# An antibody Fv against a core-binding domain protein

The surface covered by this antibody Fv combines helices and loops, with many lysines and arginines beside a patch of hydrophobic side chains. It belongs to a core-binding (CB) domain-containing protein from Pseudomonadota.

Target sequence: METNTTSAPPKKRLDQVRDKIRFKHYGLSTEDTDVSWIKQFILFNAKRHPTKMGAAEVERFLTYLATERHVSSSTQNQALSAILFLYRDVLAVQWPWLDGMVELRRSSAV

Starting Fv: VH: EVQLVQSGAEVKKPGESLKISCKGSGYTDTDYSIGWVRQMPGKGLEWMGMIFPDFNYIYYSEKFKVQVTISADKSISTAYLQWSSLKASDTAMYYCARDSDDDTPGYEYWGQGTLVTVSS VL: DIVMTQTPLSLSVTPGQPASISCRSSQSLEYDYPYKPLHWYLQKPGQSPQLLIYEASNRASGVPDRFSGSGSGTDFTLKISRVEAEDVGVYYCMQQEPPLATFGQGTKVEIK

This is the structural model for those sequences.
């Protein structure tokens, strides 16, 4: 008998996100704000995995914030920034639609 | 110790309105969903829809989408299932359930059920 | 909607013998990472449903190890290695691929 390779069960989606954010932002108070926006985005999409979501989901969420929640453009920018951080830094993906989101946010800024 | 306690059995006539409740205790996190499940007499389980109470995100099975209204009052940890006009075919047991603590929900916690009887 | 089809719909088992229940989805339930949104429930007579297996193969808290789940894609199986009298009831599979969920028709398990 011998070497028995045992792996821990996969962490929950939100816990994986929290761990990555803490790793990237350890010691910064913005962790809670980013986690909150990312949580809202994921829950707005019924807990779909972020790798299964794209520009359409992000645009629907931002539209919801503006039209149903009446948040300011500054608040929309905070939400988009957190979502971009999720994809680019936490998930470390380089998908073309992310560049489009960055440019859209800049064109909306005052 | 998560518990879900549903409102009591109801006997109604067709055309009447009804709102039944599911009160949760033993948790404070609001990123879980509360689902509603119908079981007609002698039949299997049917998923009706769910709500994420913290942000009032609501999703319905297509079959039930215009038949019922799902809502919640997070200040008292209570979810609701509501009909504006009951039909005899609404006679069933109705369960509420909450997903587990992980990201891939499974209904680990269930209410005791609310029997709704609709008859002329 | 995703349709979940269970077989058999009814199963009569001698105590101590194994039982196997199949669940097939109308489309693949594979998520890339790390989760399979397929769960199994048992509803004992006169009781609320209870979670047995989550994510195809993980036993819920307090579930005896004679219950096991397996499968991927469109085909999933629940096995009971040695059926006991307390295992009587209706077994349901459920897919929960967001944002919706669907139950199978149920499999009634009885003791001979």

All structures here are predicted, and each effect comes from comparing computed interfaces, with nothing measured. Binder residues carry H: or L: for the heavy or light chain, target residues have no prefix, and numbering is sequential along each chain. Each design is made from and compared with the incumbent, the best so far. The first incumbent is the starting Fv, which cannot be placed reliably on the target.

## The binder's H2, H3 and L1 loops

Problem: What do H:Tyr57Val and L:Tyr31Leu do to the starting Fv?

Solution: They are predicted to be tolerated, with no real gain. Aromatic rings in CDR-H2 and CDR-L1 become smaller aliphatic groups, but neither version docks convincingly, so there are no contacts to compare.

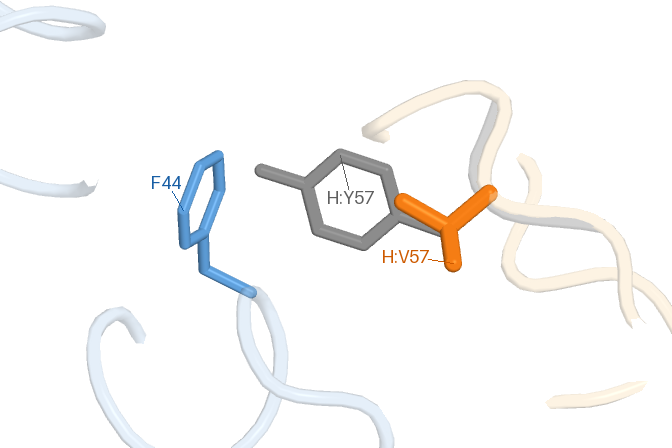
H:Tyr57Val near Phe44, with the old binder laid onto the new pose, the old side chain gray, the new one orange and the target blue. Here and below, any dashes link polar atoms that lie close in one sampled model; the description keeps to bonds found in a majority of the models.

Problem: How does H:Tyr57Thr fare with H:Asp102Ile?

Solution: The predicted effect is neutral. A small polar residue in CDR-H2 and a hydrophobic replacement for an acid in CDR-H3 leave the placement uncertain, and the starting Fv stays.

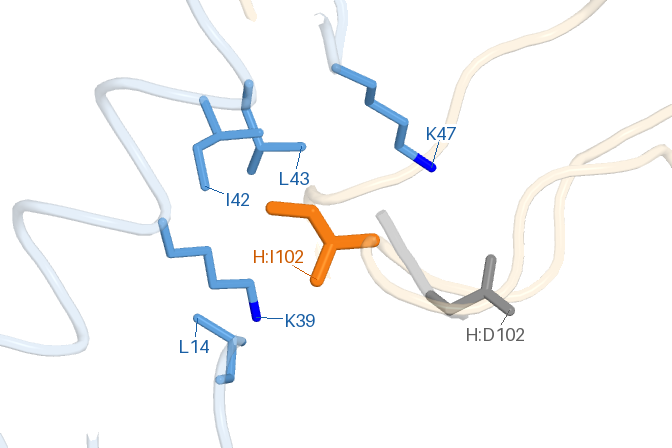
H:Asp102Ile among Leu14, Lys39, Ile42, Leu43 and Lys47, with the old binder overlaid on the new pose.

Problem: What follows from L:Tyr33Leu and L:Pro34Gly in CDR-L1?

Solution: This pair is predicted to be strongly advantageous, and both substitutions enter the incumbent. The Fv now has a defined pose, with L:Leu33 against Thr51, Leu91 and Val93, a largely nonpolar patch suited to leucine. L:Gly34 makes no lasting contact, though replacing a rigid proline may let the loop settle. Neither substitution can be credited alone.

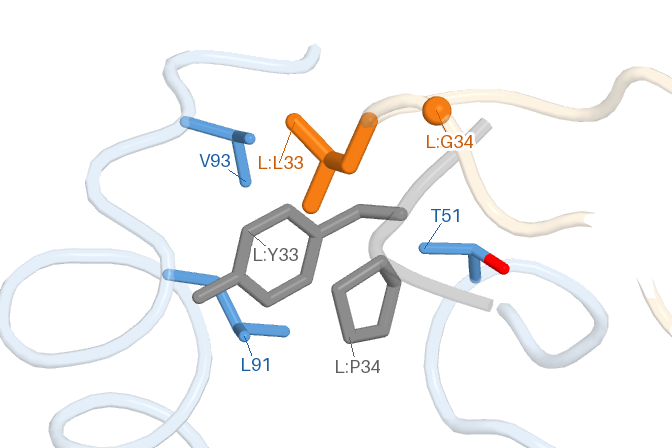
L:Tyr33Leu and L:Pro34Gly with Thr51, Leu91 and Val93, the old binder overlaid on the new pose.

Problem: How does the same loop respond to L:Tyr31Leu and L:Asp32Ser?

Solution: They are predicted to be damaging. In the incumbent, L:Tyr31 rests on Lys52, and L:Asp32 on Thr51 and Trp95. The variant docks differently, its leucine grazing Arg48 and Glu57 and its serine hydrogen-bonding to Glu57. That bond apparently does not repay the lost packing.

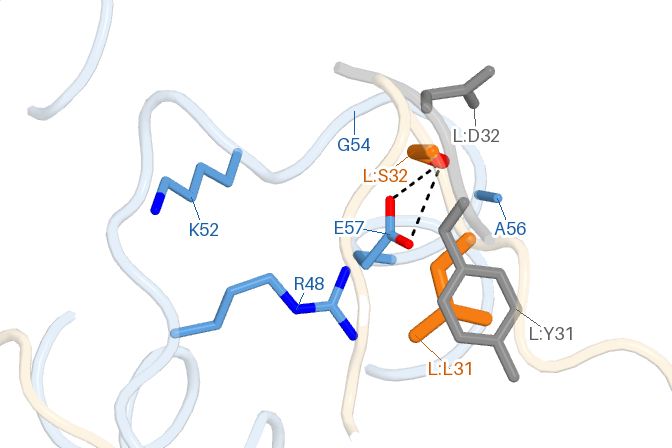
L:Asp32Ser and L:Tyr31Leu near Arg48, Lys52 and Glu57, with the old binder overlaid on the new pose.

Problem: What do H:Tyr57Val and L:Tyr31Leu do in the present incumbent?

Solution: Here the prediction is severely damaging. H:Tyr57 hydrogen-bonds to the Phe44 backbone, which a valine side chain cannot do, and the ring resting on Lys52 goes too. No reliable pose remains. The pair probably looks harmless in the starting Fv because that has no settled interface to lose.

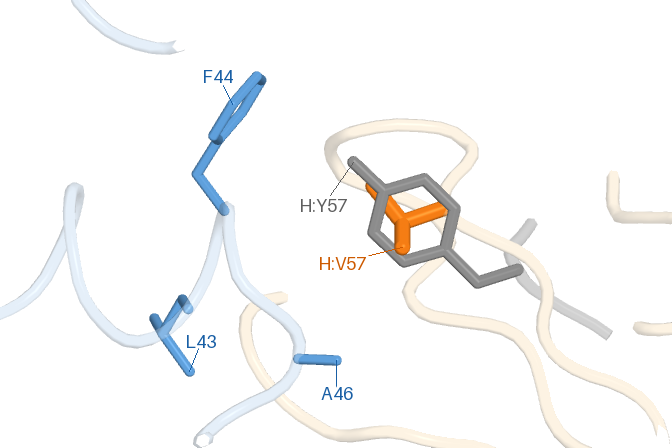
H:Tyr57Val beside Leu43, Phe44 and Ala46.

## Around the target's Lys47 and His49

Problem: What is the effect of H:Asp99Lys with L:Tyr35Thr?

Solution: The combination is predicted to be highly damaging. H:Asp99 forms a salt bridge with Lys47 and L:Tyr35 lies against His49, whereas the variant finds no clear placement. Like charges facing each other, the missing ring, or both could be responsible.

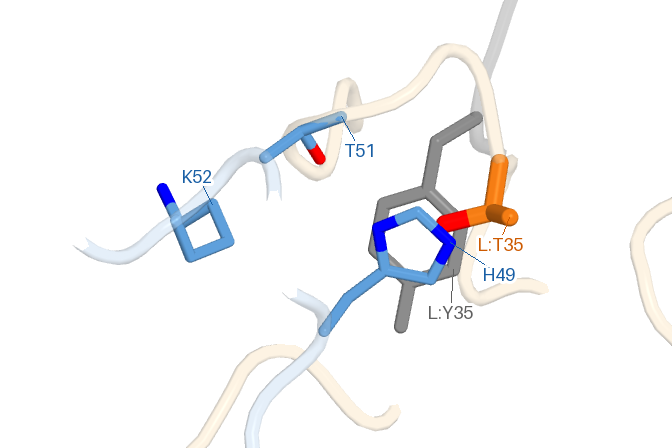
L:Tyr35Thr near His49, Thr51 and Lys52, with the variant overlaid on the earlier pose.

Problem: What about L:Tyr35Phe together with L:Pro98Asp?

Solution: These are predicted to be very damaging. L:Tyr35, next to His49, loses its hydroxyl, and the CDR-L3 proline touching Lys47 becomes an acid. Docking turns uncertain, so the contacts cannot show which change matters.

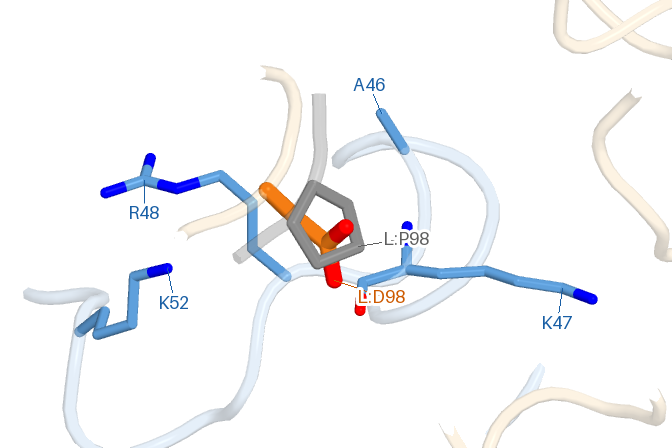
L:Pro98Asp with Ala46, Lys47, Arg48 and Lys52.

Problem: How do L:Tyr35Lys and L:Glu55Arg affect the interface?

Solution: A damaging effect is predicted. L:Lys35 gives up the His49 contact, while position 55 in CDR-L2 has no steady partner before or after. The pose shifts: H:Phe55 leaves Phe44 and Tyr64 for Lys39, whose salt bridge passes from H:Asp31 to H:Asp54. Added positive charge may be a poor match for this basic surface.

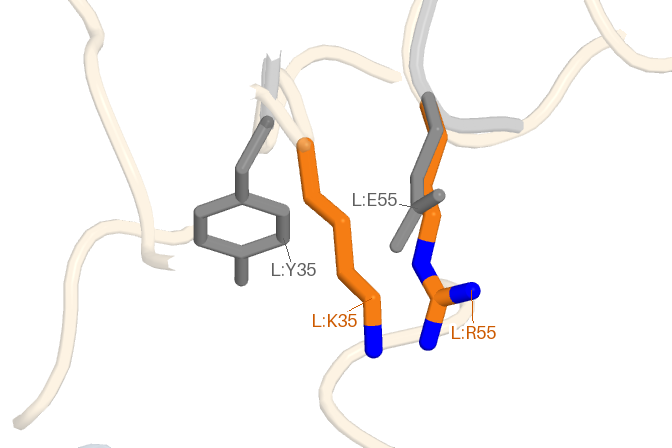
L:Tyr35Lys and L:Glu55Arg, with the old binder overlaid on the new pose and no target residue near enough to draw.

## The target's N-terminal stretch and neighboring surface

Problem: What happens with L:Asn58Phe and L:Pro98Arg?

Solution: They are predicted to be severely damaging. The incumbent sets L:Asn58 against Pro10 and L:Pro98 against Lys47, but the variant has no dependable pose. The ring may crowd Pro10, and the arginine may repel Lys47.

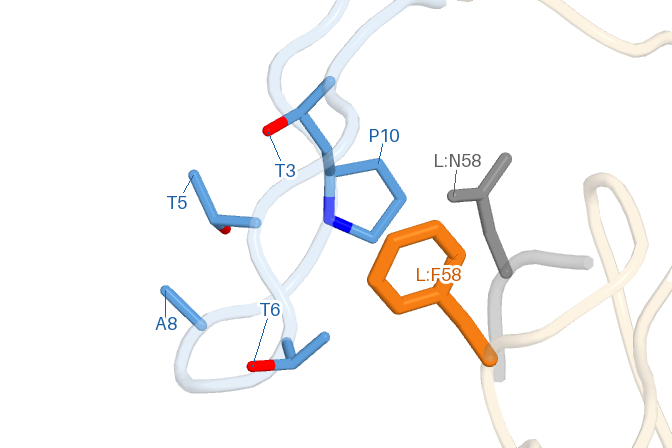
L:Asn58Phe near Thr3, Thr5, Thr6, Ala8 and Pro10.

Problem: Where does pairing H:Tyr59Val with L:Asn58Trp lead?

Solution: This too is predicted to be highly damaging. H:Tyr59 only brushes Ala46 and L:Asn58 meets Pro10, yet replacing them leaves the Fv without a clear placement. Both aromatics tried at L:Asn58 accompany large losses, which suggests limited room, although neither is tested alone.

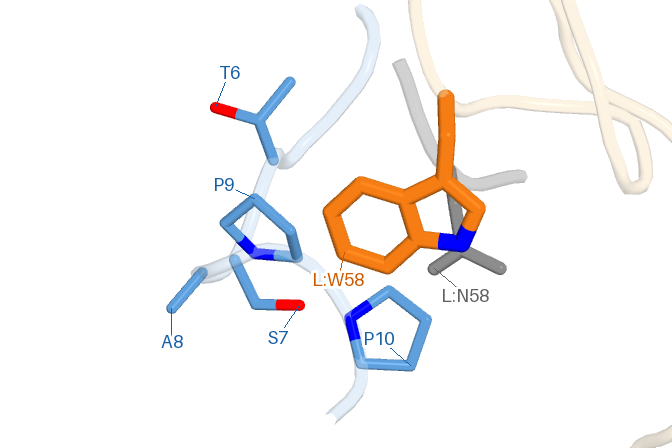
L:Asn58Trp beside the target stretch from Thr6 to Pro10.

Problem: What comes of H:Tyr32Phe and H:Thr104Gln?

Solution: The pair is predicted to be tolerated, and the incumbent stays. Either ring at H:32 just reaches Lys47. H:Gln104 lies more fully against Lys12 than the threonine does, while L:Glu97 loses a hydrogen bond to the His49 backbone, so gain and loss may cancel.

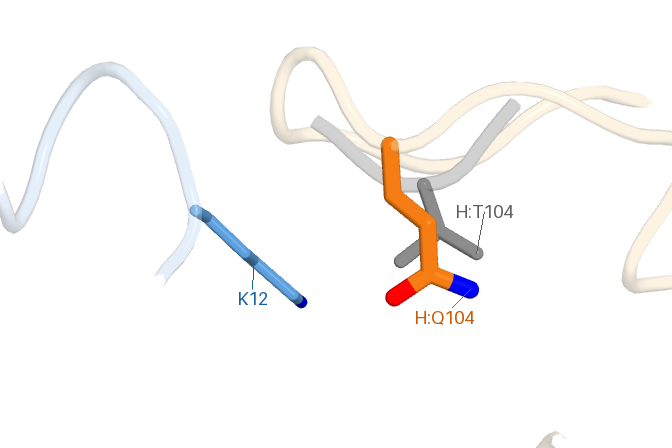
H:Thr104Gln next to Lys12.

Problem: How does the Fv take H:Asp99Met with L:Leu33Ile?

Solution: The prediction is strongly damaging. Methionine cannot keep the salt bridge to Lys47, and isoleucine, branched nearer the backbone, may fit Thr51, Leu91 and Val93 less well. As in the other design that replaces H:Asp99, no reliable pose survives, hinting that the acid matters.

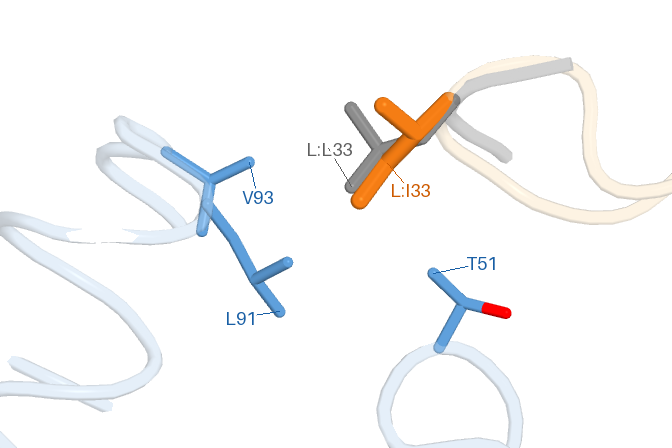
L:Leu33Ile with Thr51, Leu91 and Val93, the variant overlaid on the earlier pose.

Problem: What about L:Tyr35Trp together with L:Pro98Asp?

Solution: These are predicted to be advantageous, and both are carried forward. Where tyrosine meets only His49, L:Trp35 spans Arg13, Ile42, His49 and Pro50 and hydrogen-bonds to the Arg13 backbone. L:Asp98 keeps the Lys47 contact and adds a salt bridge to Arg13. The pose shifts, pairing the backbones of H:Asp103 and Arg13, while H:Asp31 loses its bonds to Lys39 and Lys47.

The earlier design with L:Tyr35Phe and L:Pro98Asp differs only at L:35, so tryptophan is clearly favored over phenylalanine here, probably for its broader ring and its hydrogen-bond donor. The aspartate's own contribution is unresolved.

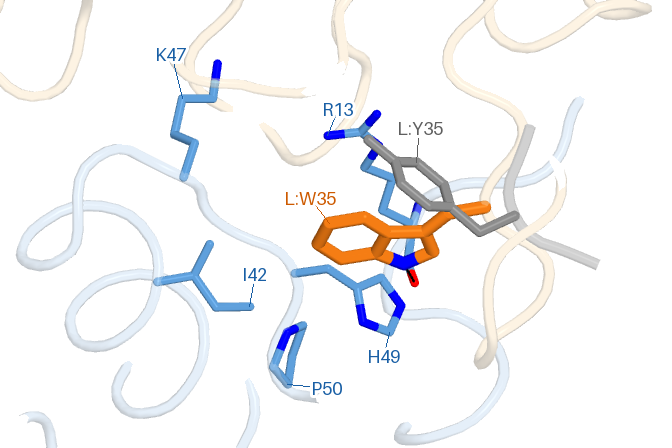
L:Tyr35Trp among Arg13, Ile42, Lys47, His49 and Pro50, with the old binder overlaid on the new pose.

## CDR-H3 and its surroundings

Problem: What results from H:Tyr57Val and H:Asp102Glu?

Solution: They are predicted to be very damaging. The longer H:Glu102 turns a glancing contact with Lys39 into a salt bridge and reaches Leu43. However, H:Val57 only skims Phe44 and Ala46 without the tyrosine's hydrogen bond, H:Phe52 leaves Ala46 and Lys47, and H:Ser100 loses its bond to Lys47. These losses seem to outweigh the new charge pair.

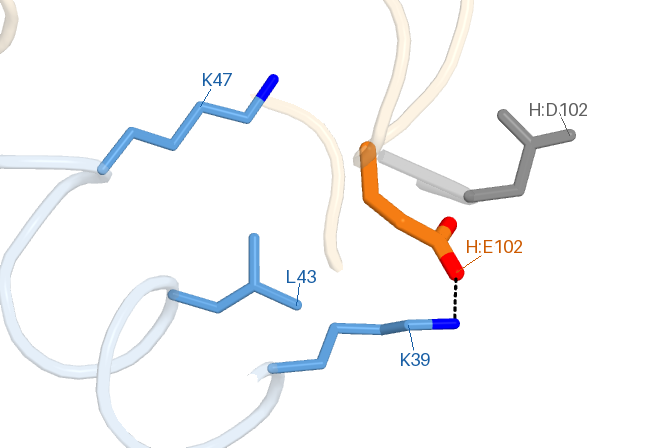
H:Asp102Glu with Lys39, Leu43 and Lys47.

Problem: How do H:Pro105Thr and L:Asp32Ser fare?

Solution: A severely damaging effect is predicted. H:Pro105 presses on Arg13, while L:Asp32 sits against Thr51 and Leu91 and bonds to His49 through its own backbone. The replacements hardly reach these partners. Despite new contacts elsewhere, H:Asp103 loses its backbone pairing with Arg13 and its salt bridge to Arg18, perhaps because the proline holds CDR-H3 in shape.

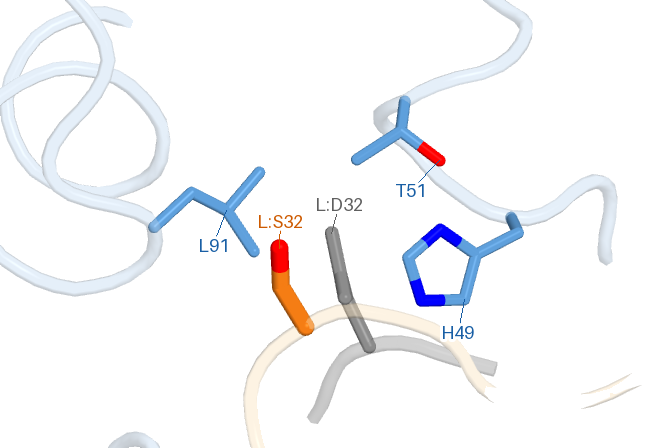
L:Asp32Ser near His49, Thr51 and Leu91.

Problem: What do H:Ser33Tyr and H:Thr104Ser bring?

Solution: Together they are predicted to be highly damaging. H:Ser33 has no stable contact, whereas the tyrosine lies on Ala46 and hydrogen-bonds to the Leu43 and Ala46 backbones. H:104 trades packing on Lys12 for a bond from its backbone to Lys47. Meanwhile H:Phe52 loses Ala46 and Lys47, and H:Phe55 loses Leu43, so the new ring may be displacing useful neighbors.

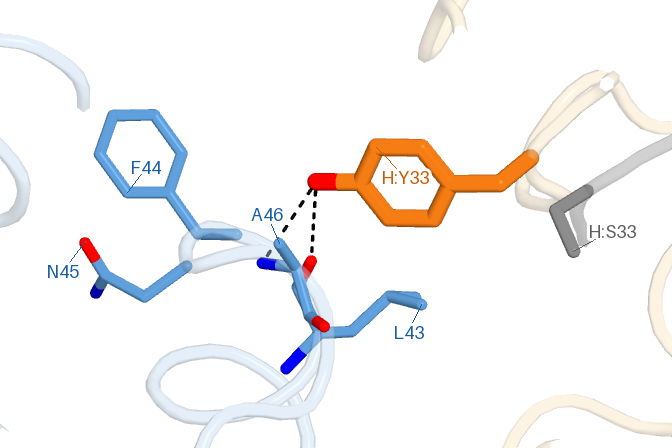
H:Ser33Tyr beside Leu43, Phe44, Asn45 and Ala46.

## The whole interface

The best design carries L:Tyr33Leu, L:Pro34Gly, L:Tyr35Trp and L:Pro98Asp with an unchanged heavy chain. It is predicted to be far better than the start, though its modelled interface is only moderately certain.

Final Fv: VH: EVQLVQSGAEVKKPGESLKISCKGSGYTDTDYSIGWVRQMPGKGLEWMGMIFPDFNYIYYSEKFKVQVTISADKSISTAYLQWSSLKASDTAMYYCARDSDDDTPGYEYWGQGTLVTVSS VL: DIVMTQTPLSLSVTPGQPASISCRSSQSLEYDLGWKPLHWYLQKPGQSPQLLIYEASNRASGVPDRFSGSGSGTDFTLKISRVEAEDVGVYYCMQQEDPLATFGQGTKVEIK

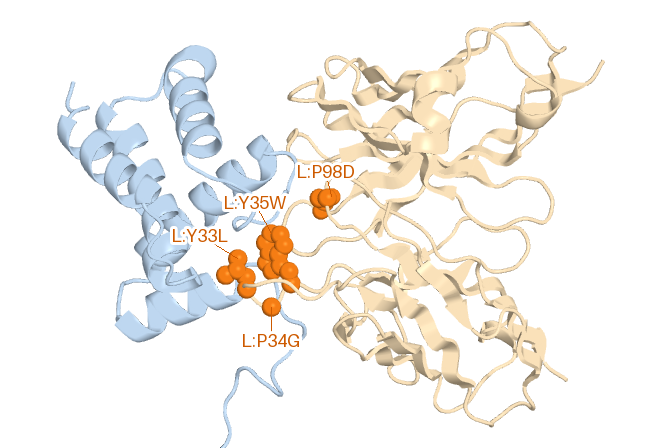
The final complex, with the target pale blue, the binder pale orange and side chains that differ from the start as orange spheres.

The predictions favor acids facing the target's basic residues: H:Asp99 at Lys47, H:Asp103 at Arg18 and Lys39, L:Glu55 and L:Asp98 at Arg13, and L:Glu97 at Lys52. In CDR-L1 they favor keeping L:Tyr31 and L:Asp32, followed by leucine against Leu91, a flexible glycine, and tryptophan spanning Arg13 and His49. On the heavy chain, they favor the aromatic H:Phe52 and H:Phe55 over Leu43, H:Tyr57 bonding to the Phe44 backbone, and H:Pro105 against Arg13.

The cautions are less certain because the substitutions come in pairs. The predictions argue against added positive charge, large aromatics at L:58 or H:33, serine at L:32, valine at H:57, and new contacts gained at the expense of CDR-H2 packing.